A minibinder and its variants against an HU protein

The starting design was a helical minibinder of 90 residues, set against an HU family DNA-binding protein from Actinomycetes. All structures and binding changes described here were predicted by computer, not observed in experiments.

Target sequence: MNKRELVDAVAQGADLSKSGAESAVDAVVEAISSALANGDKVTLPGFGTFEVRERAARSGRNPQTGEAMEIAASRSAGFKPASALKQSLNG

Starting design: SPSPEEKIVIILTMNILAALMAQDAKKKKGEERKRYEKNAALLTNMIAAFLEGDEKAKERYRKQLEKNAKSPEEKKMVERVLILMKSRRS

The predicted pose of the binder on its target:
Amino acid sequence: MNKRELVDAVAQGADLSKSGAESAVDAVVEAISSALANGDKVTLPGFGTFEVRERAARSGRNPQTGEAMEIAASRSAGFKPASALKQSLNG
Amino acid sequence: SPSPEEKIVIILTMNILAALMAQDAKKKKGEERKRYEKNAALLTNMIAAFLEGDEKAKERYRKQLEKNAKSPEEKKMVERVLILMKSRRS
Repeated sequence: MNKRELVDAVAQGADLSKSGAESAVDAVVEAISSALANGDKVTLPGFGTFEVRERAARSGRNPQTGEAMEIAASRSAGFKPASALKQSLNG
Repeated sequence: SPSPEEKIVIILTMNILAALMAQDAKKKKGEERKRYEKNAALLTNMIAAFLEGDEKAKERYRKQLEKNAKSPEEKKMVERVLILMKSRRS
């Protein structure tokens, strides 16, 4: 499913115009992106929680040389599914 | 009955409707704004209760929404969420 197909499904389900549904989908994506950039979570009941995952700085090895090196702290986007979503996947 | 993909899109769409009411509240003032904010929270809670299978809590939120939704816009949003809930069960 691509963005257009998602927008069409939302328009039909929410009884919105195509442009109204596209604006709503875009606003949701932007709100999630902004919240994650600020280190905040977004929880959608029955769907899941979007959150930032952090990995602390640590010692590791250079994969090219095998020498010890410092691995910088990092952040990534994560998604924790709600139980209702997991159940929906199993029919 | 809906496919697993359709069930997921229904969940997302119900949450979008609750968020749209919260956004509409920002365009309101005074007691109307407070009512829209409360109804957006009630919608979110009803959706969560429904998806958790807590039918007693879902019905309590539904009754509060029916009592508290005054404008045609509020009533329409509540109706759409209820229709989506029925679609997910069939």

The binder's first helix lay across a largely nonpolar surface that included target Val10, Ala14, Ala24, Leu44, Phe47 and Leu85. Its second helix met the target loop at Pro45 and Gly46, and its fourth reached target Gly13 and Asp15. Each variant was made from, and compared with, the best design so far, called the parent sequence.

The first variant combined p.Val9Ser, p.Asn15Tyr and p.Arg80Tyr. Binder Val9 grazed target Met1 and Ala9, while binder Asn15 rested on target Leu44 and hydrogen-bonded to the Pro45 backbone. Binder Arg80 bonded to the target's Gly13 backbone and lay against Asp15. The combination was predicted to be harmful. No reliable bound arrangement emerged, perhaps because the tyrosines could not reproduce those bonds.

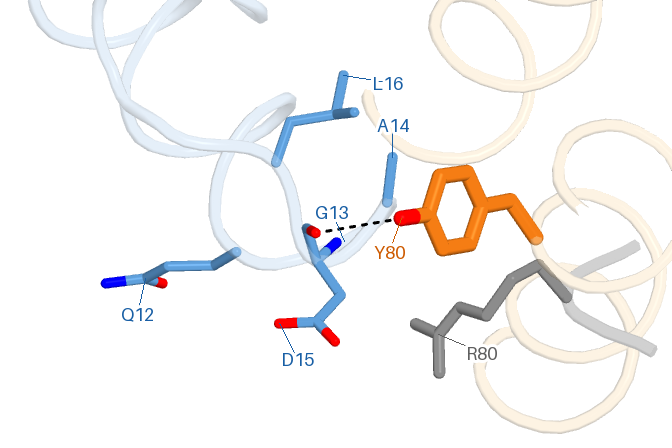
The p.Arg80Tyr site, with the old side chain gray, the new one orange, and target Gln12 through Leu16 blue. In every panel, a dashed line is a polar contact in that particular model; the text counts only contacts that most of the models share.

Next came p.Leu20Phe, p.Leu51Pro and p.Arg80Tyr. The leucines had touched target Ala24 and Gly46, respectively, and the arginine target Gly13 and Asp15. The modelled interaction got weaker, and the binder's placement became uncertain. Proline may have disturbed the second helix, though its effect was not isolated.

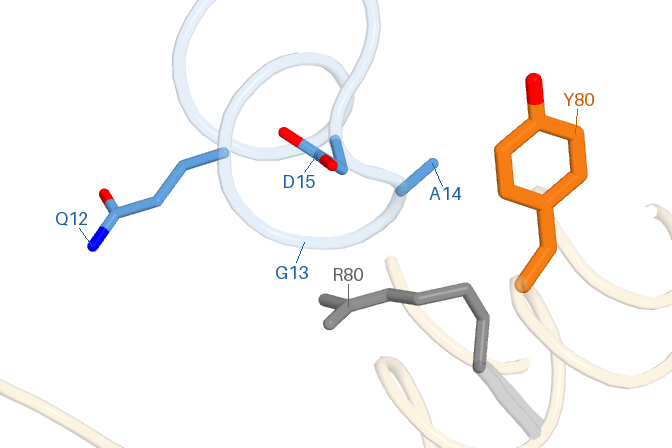
Binder p.Arg80Tyr beside target Gln12 through Asp15.

Another variant carried p.Pro4Asn, p.Asn15Val and p.Arg88Ser. Binder Pro4 and Arg88 only brushed the target around Ser88, whereas the asparagine bonded to target Pro45. This set was computed to be unfavorable and gave no dependable complex. Valine's side chain cannot form hydrogen bonds, which may have contributed.

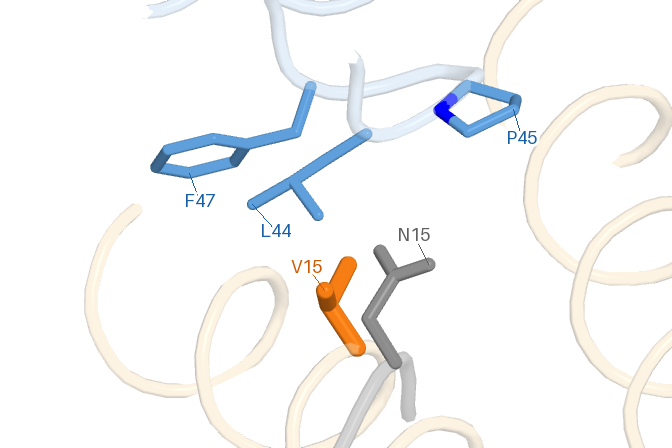
Binder p.Asn15Val with target Leu44, Pro45 and Phe47.

The mutations p.Ala48Met, p.Lys76Tyr and p.Arg80Asn replaced an alanine on target Pro45, a lysine skimming target Asp15, and the arginine bonded to target Gly13. They were predicted to be deleterious, with no clear binding geometry. Removing positive charges near the acidic aspartate was one possible cause.

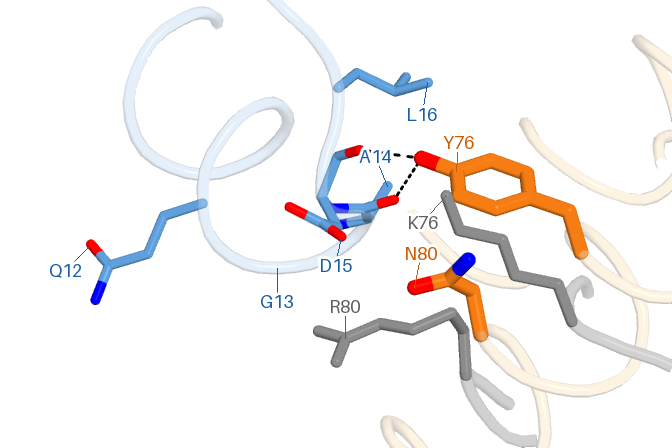
Binder p.Arg80Asn and p.Lys76Tyr near target Gln12 through Leu16.

In p.Glu5Ile, p.Ala48Leu and p.Arg88Asn, the original glutamate and arginine lightly touched target Met1 and Ser88, respectively, and the alanine sat against target Pro45. The modelled interaction weakened. The binder could not be placed with confidence, leaving no contacts to explain why.

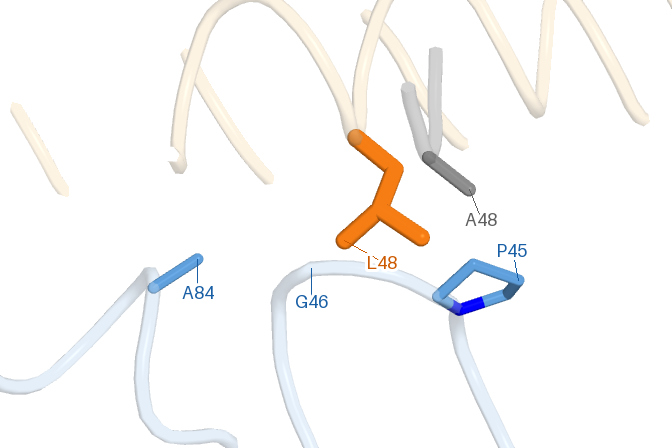
Binder p.Ala48Leu with target Pro45, Gly46 and Ala84.

The pair p.Pro4Met and p.Asn15Leu altered the proline near target Ser88 and Gly91 and the asparagine at target Leu44 and Pro45. It was predicted to be harmful, and the complex was again uncertain. Leucine resembles asparagine in size, so the missing polar amide was a plausible cause.

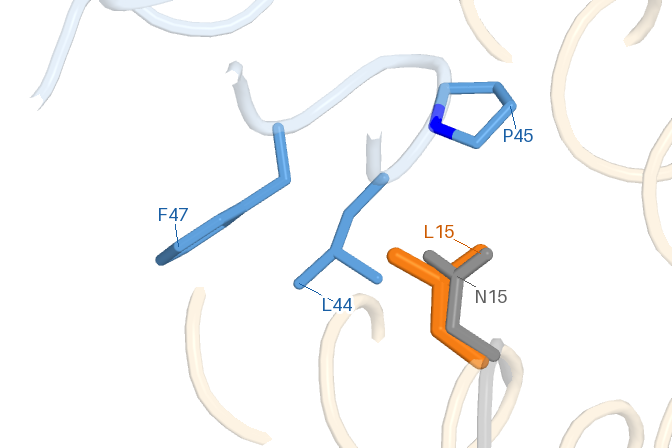
Binder p.Asn15Leu beside target Leu44, Pro45 and Phe47.

The mutation p.Leu51Phe changed the second-helix leucine lying on target Gly46. The modelled interaction got much stronger, and this variant became the parent sequence. The phenylalanine reached target Pro45, Gly46 and Ala84, and binder Leu20 gained contact with target Leu16. Glycine leaves the backbone exposed, and a broad, flat ring probably covered that patch better than leucine had.

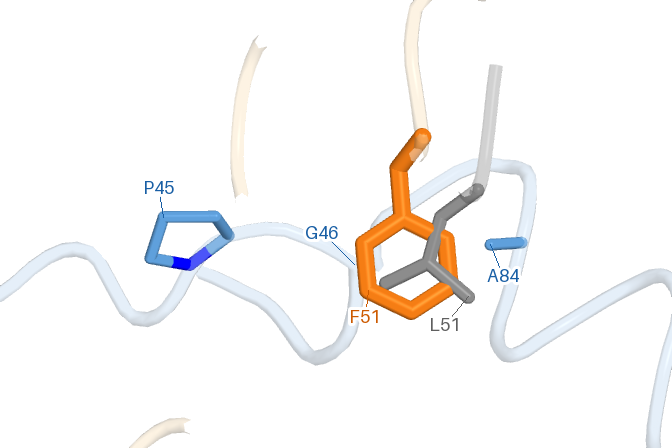
Binder p.Leu51Phe with target Pro45, Gly46 and Ala84.

Then p.Ile11Val, p.Ala19Leu and p.Gln23His were made in the first helix. The isoleucine had rested on target Gly46 and Phe47, the alanine just reached target Val28, and the glutamine skirted target Ser23 and Ala27. The set was predicted to be neutral and was not kept. Valine retained the same partners, leucine settled on target Val28, and histidine on target Ala27. Contacts lost elsewhere, at target Ser88 and Leu89, may have offset the gains.

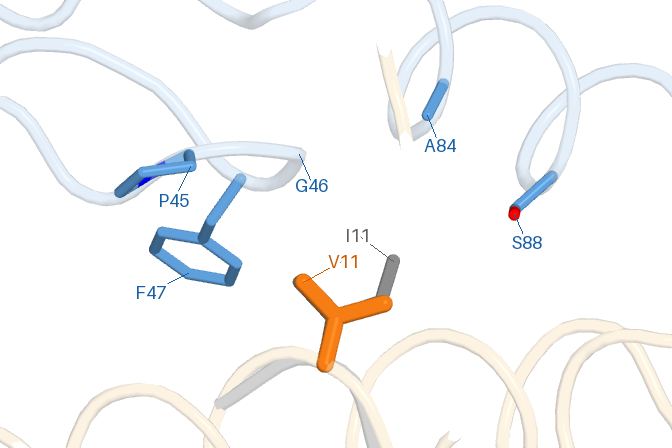
Binder p.Ile11Val near target Gly46, Phe47 and Ser88.

The next variant joined p.Ala19Phe, p.Lys76His and p.Arg88Phe. The alanine scarcely met target Val28, the lysine had no lasting contact, and the arginine hydrogen-bonded to target Ser88. It was computed to be favorable and became the parent sequence. Binder Phe19 spread over target Ala27, Val28 and Ala31, binder His76 hydrogen-bonded to target Asp15, and binder Phe88 only grazed the serine. Either the wider nonpolar coverage or the new bond could have supplied the gain.

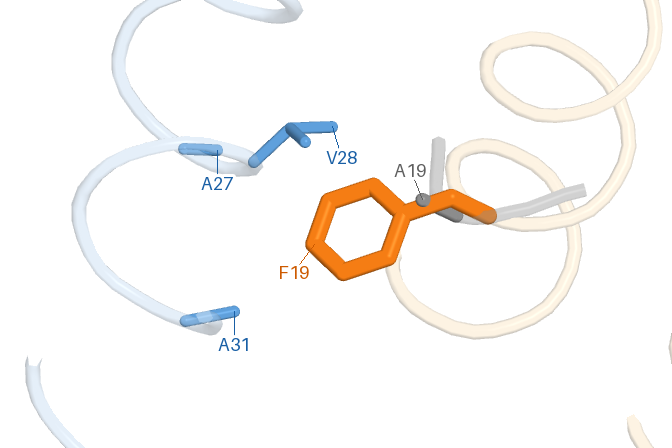
Binder p.Ala19Phe facing target Ala27, Val28 and Ala31.

On its own, p.Ala48Met lengthened the side chain resting on target Pro45. It was predicted to be harmless but was not carried forward. Methionine touched only the same proline, so its extra length apparently added little.

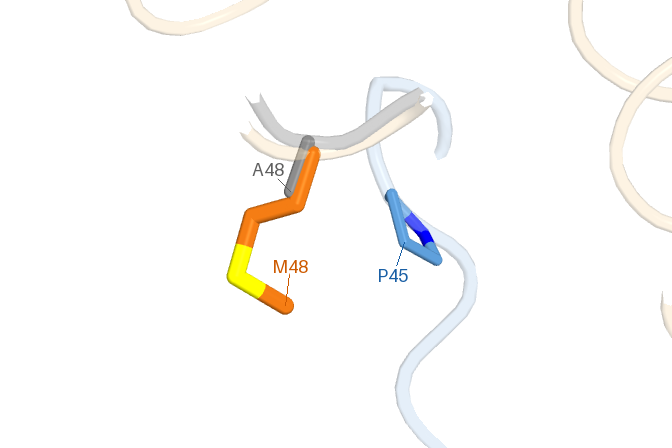
Binder p.Ala48Met beside target Pro45.

With p.Asn15Phe, a ring replaced the amide that touched target Leu44 and bonded to the Pro45 backbone. This was predicted to be strongly deleterious. The ring contacted both residues, and binder Val9 gained contacts with target Met1 and Ala9, but the hydrogen bond vanished. Extra nonpolar contact seemingly could not replace a compact polar fit.

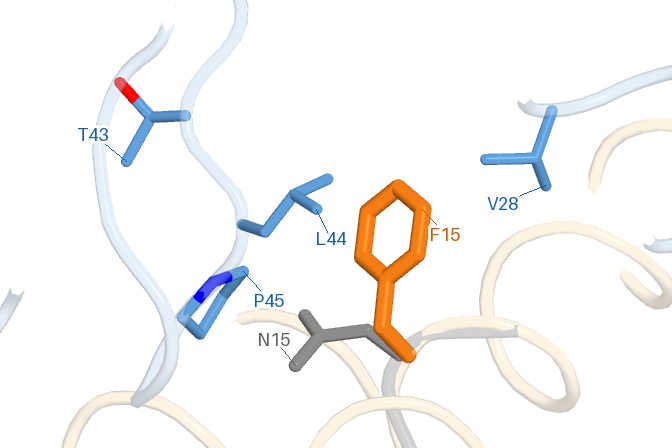
Binder p.Asn15Phe with target Val28, Thr43, Leu44 and Pro45.

In the fourth helix, p.Ser87Glu changed a serine with no persistent target contact. It was predicted to be neutral, and the parent sequence stayed. The glutamate found no partner either, which probably explained the indifference.

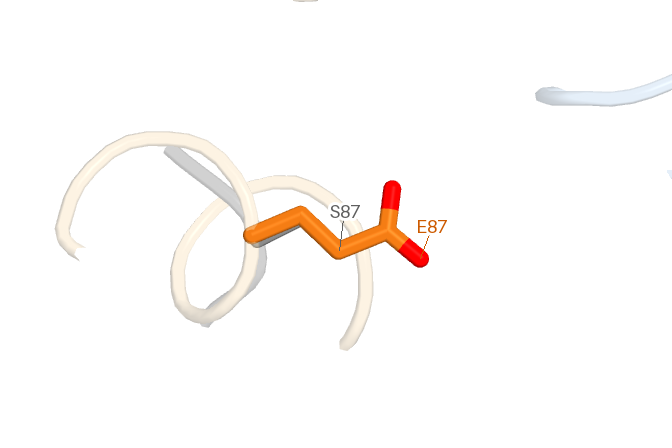
Binder p.Ser87Glu, with no target residue close enough to draw.

The mutations p.Phe19Val, p.Phe51Ile and p.Leu84Gln replaced the ring on target Ala27, Val28 and Ala31, the ring on target Gly46 and Ala84, and a leucine on target Gly13. The modelled interaction got much weaker. Valine kept only target Val28 and isoleucine only target Gly46, although glutamine added a bond to the target's Gly13 backbone. Reduced coverage was the likely cost, but the mutations were not separated.

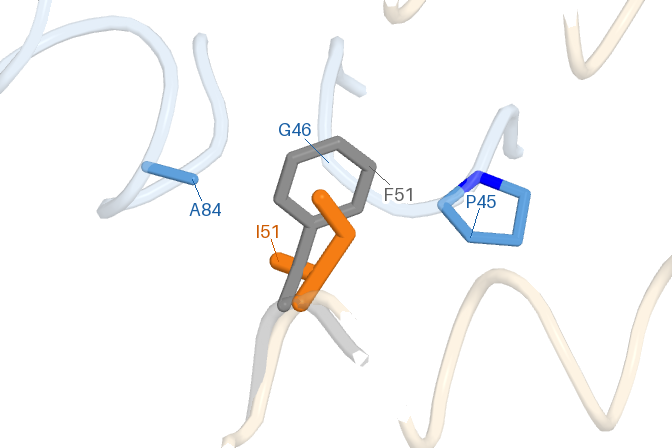
Binder p.Phe51Ile near target Pro45, Gly46 and Ala84.

Another variant combined p.Lys7Asp, p.Phe19Tyr and p.Leu20Met, whose old side chains touched target Ser88, the patch around target Val28, and target Ala24, respectively. It was computed to be unfavorable. Those contacts all survived and methionine added target Leu16, so the contacts did not explain the result. The charge reversal or a hydroxyl on a nonpolar patch might have mattered.

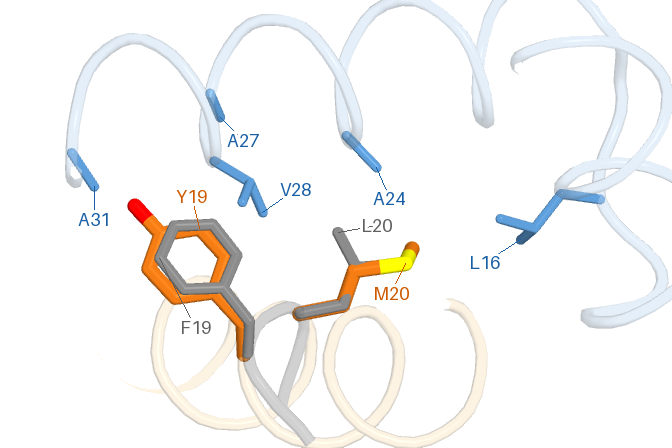
Binder p.Phe19Tyr and p.Leu20Met with target Leu16, Ala24, Ala27, Val28 and Ala31.

Next were p.Pro4Tyr, p.Ile11Leu and p.Asn15Trp. The proline had brushed target Ser88 and Leu89, the isoleucine covered target Gly46 and Phe47, and the asparagine met target Leu44 and Pro45. The set was predicted to be very harmful. Tyrosine lay on target Leu85, Ser88 and Leu89, leucine kept the old partners, and tryptophan even preserved the backbone bond. However, binder Lys7, Ile8 and Thr44 lost contacts while binder Val9 gained some, suggesting that added bulk had shifted the interface.

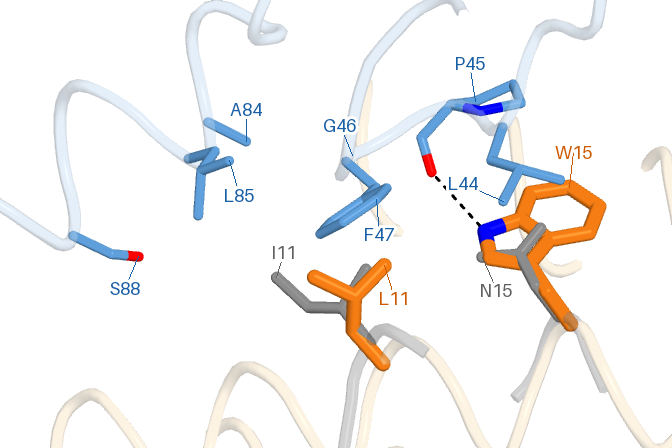
Binder p.Ile11Leu and p.Asn15Trp beside target Leu44 through Phe47, Ala84, Leu85 and Ser88.

The set p.Pro4His, p.Ile11Tyr and p.Arg80Trp changed the same proline and isoleucine, plus the arginine at target Gly13 and Asp15. It was computed to be highly unfavorable, and no trustworthy complex resulted. Crowding near target Phe47 and loss of the arginine's bond were both possible reasons.

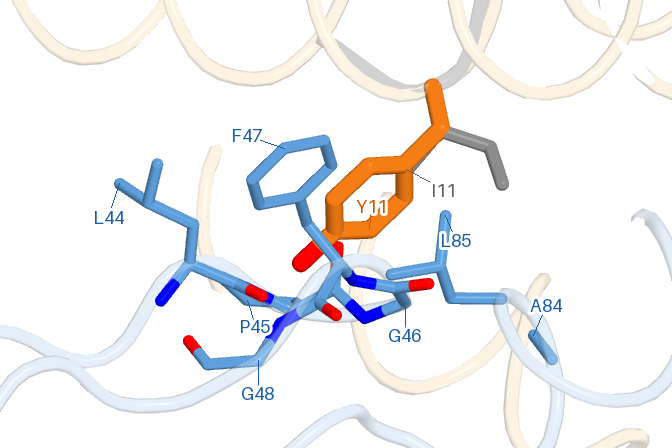
Binder p.Ile11Tyr, laid onto the parent sequence's pose, near target Gly46, Phe47 and Leu85.

The single mutation p.Asn15Met put a flexible side chain in place of the asparagine at target Leu44 and Pro45. The modelled interaction became far weaker. Methionine touched both but made no hydrogen bond, suggesting that this site needed polarity as well as a suitable shape.

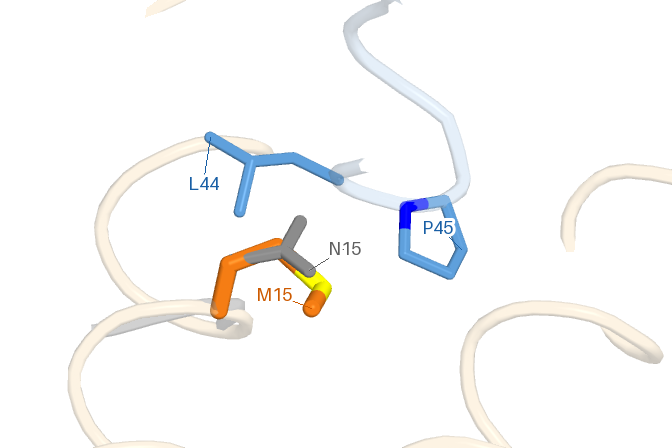
Binder p.Asn15Met with target Leu44 and Pro45.

The pair p.Ala41Glu and p.Met77Tyr changed residues in the second and fourth helices that had no stable target contact. It was predicted to be beneficial and was kept. Neither new residue engaged the target, though binder His76 exchanged its earlier hydrogen bond with target Asp15 for one to the target's Ala14 backbone. The contacts offered no clear explanation, and the effect may have been indirect.

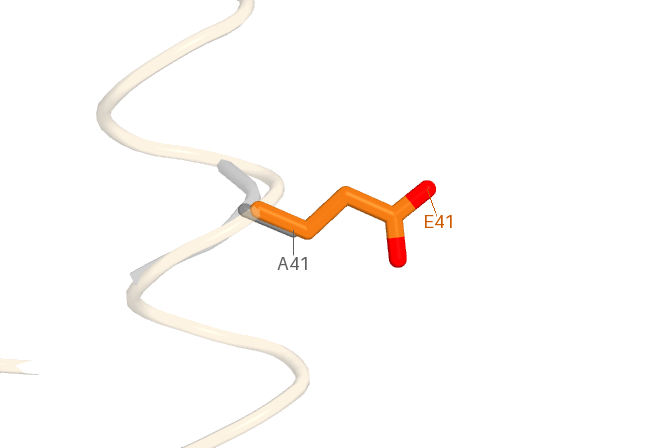
Binder p.Ala41Glu, with no target residue near enough to show.

That variant was the best overall, with a confidently modelled interface and much more favorable predicted binding than the start. It carried p.Ala19Phe, p.Ala41Glu, p.Leu51Phe, p.Lys76His, p.Met77Tyr and p.Arg88Phe.

Final design: SPSPEEKIVIILTMNILAFLMAQDAKKKKGEERKRYEKNAELLTNMIAAFFEGDEKAKERYRKQLEKNAKSPEEKHYVERVLILMKSFRS

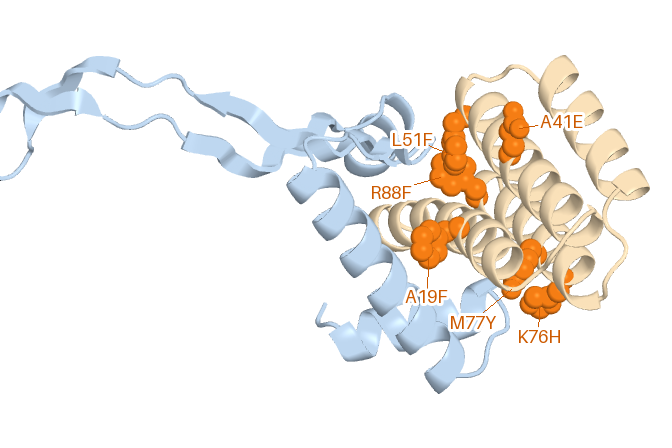
The final complex, with the target pale blue, the binder pale orange, and side chains differing from the start as orange spheres.

For this target, the predictions favored a nonpolar helical face built around a small polar residue. Binder Ile8, Ile11 and Leu12 covered target Phe47, while binder Asn15 bonded to the target's Pro45 backbone. They also favored phenylalanine at binder position 51, over target Gly46 and Ala84, and, on evidence from combined mutations only, at position 19, over target Ala27, Val28 and Ala31. Along target Gly13 to Asp15, the preferred designs offered hydrogen-bonding side chains, binder His76 and Arg80, though neither was tested alone.

The predictions argued most clearly against nonpolar or bulky replacements for binder Asn15. Less directly, they argued against shrinking the rings at binder positions 19 and 51 or replacing binder Arg80. They favored covering the target's nonpolar patches while keeping the hydrogen bonds to its exposed backbone.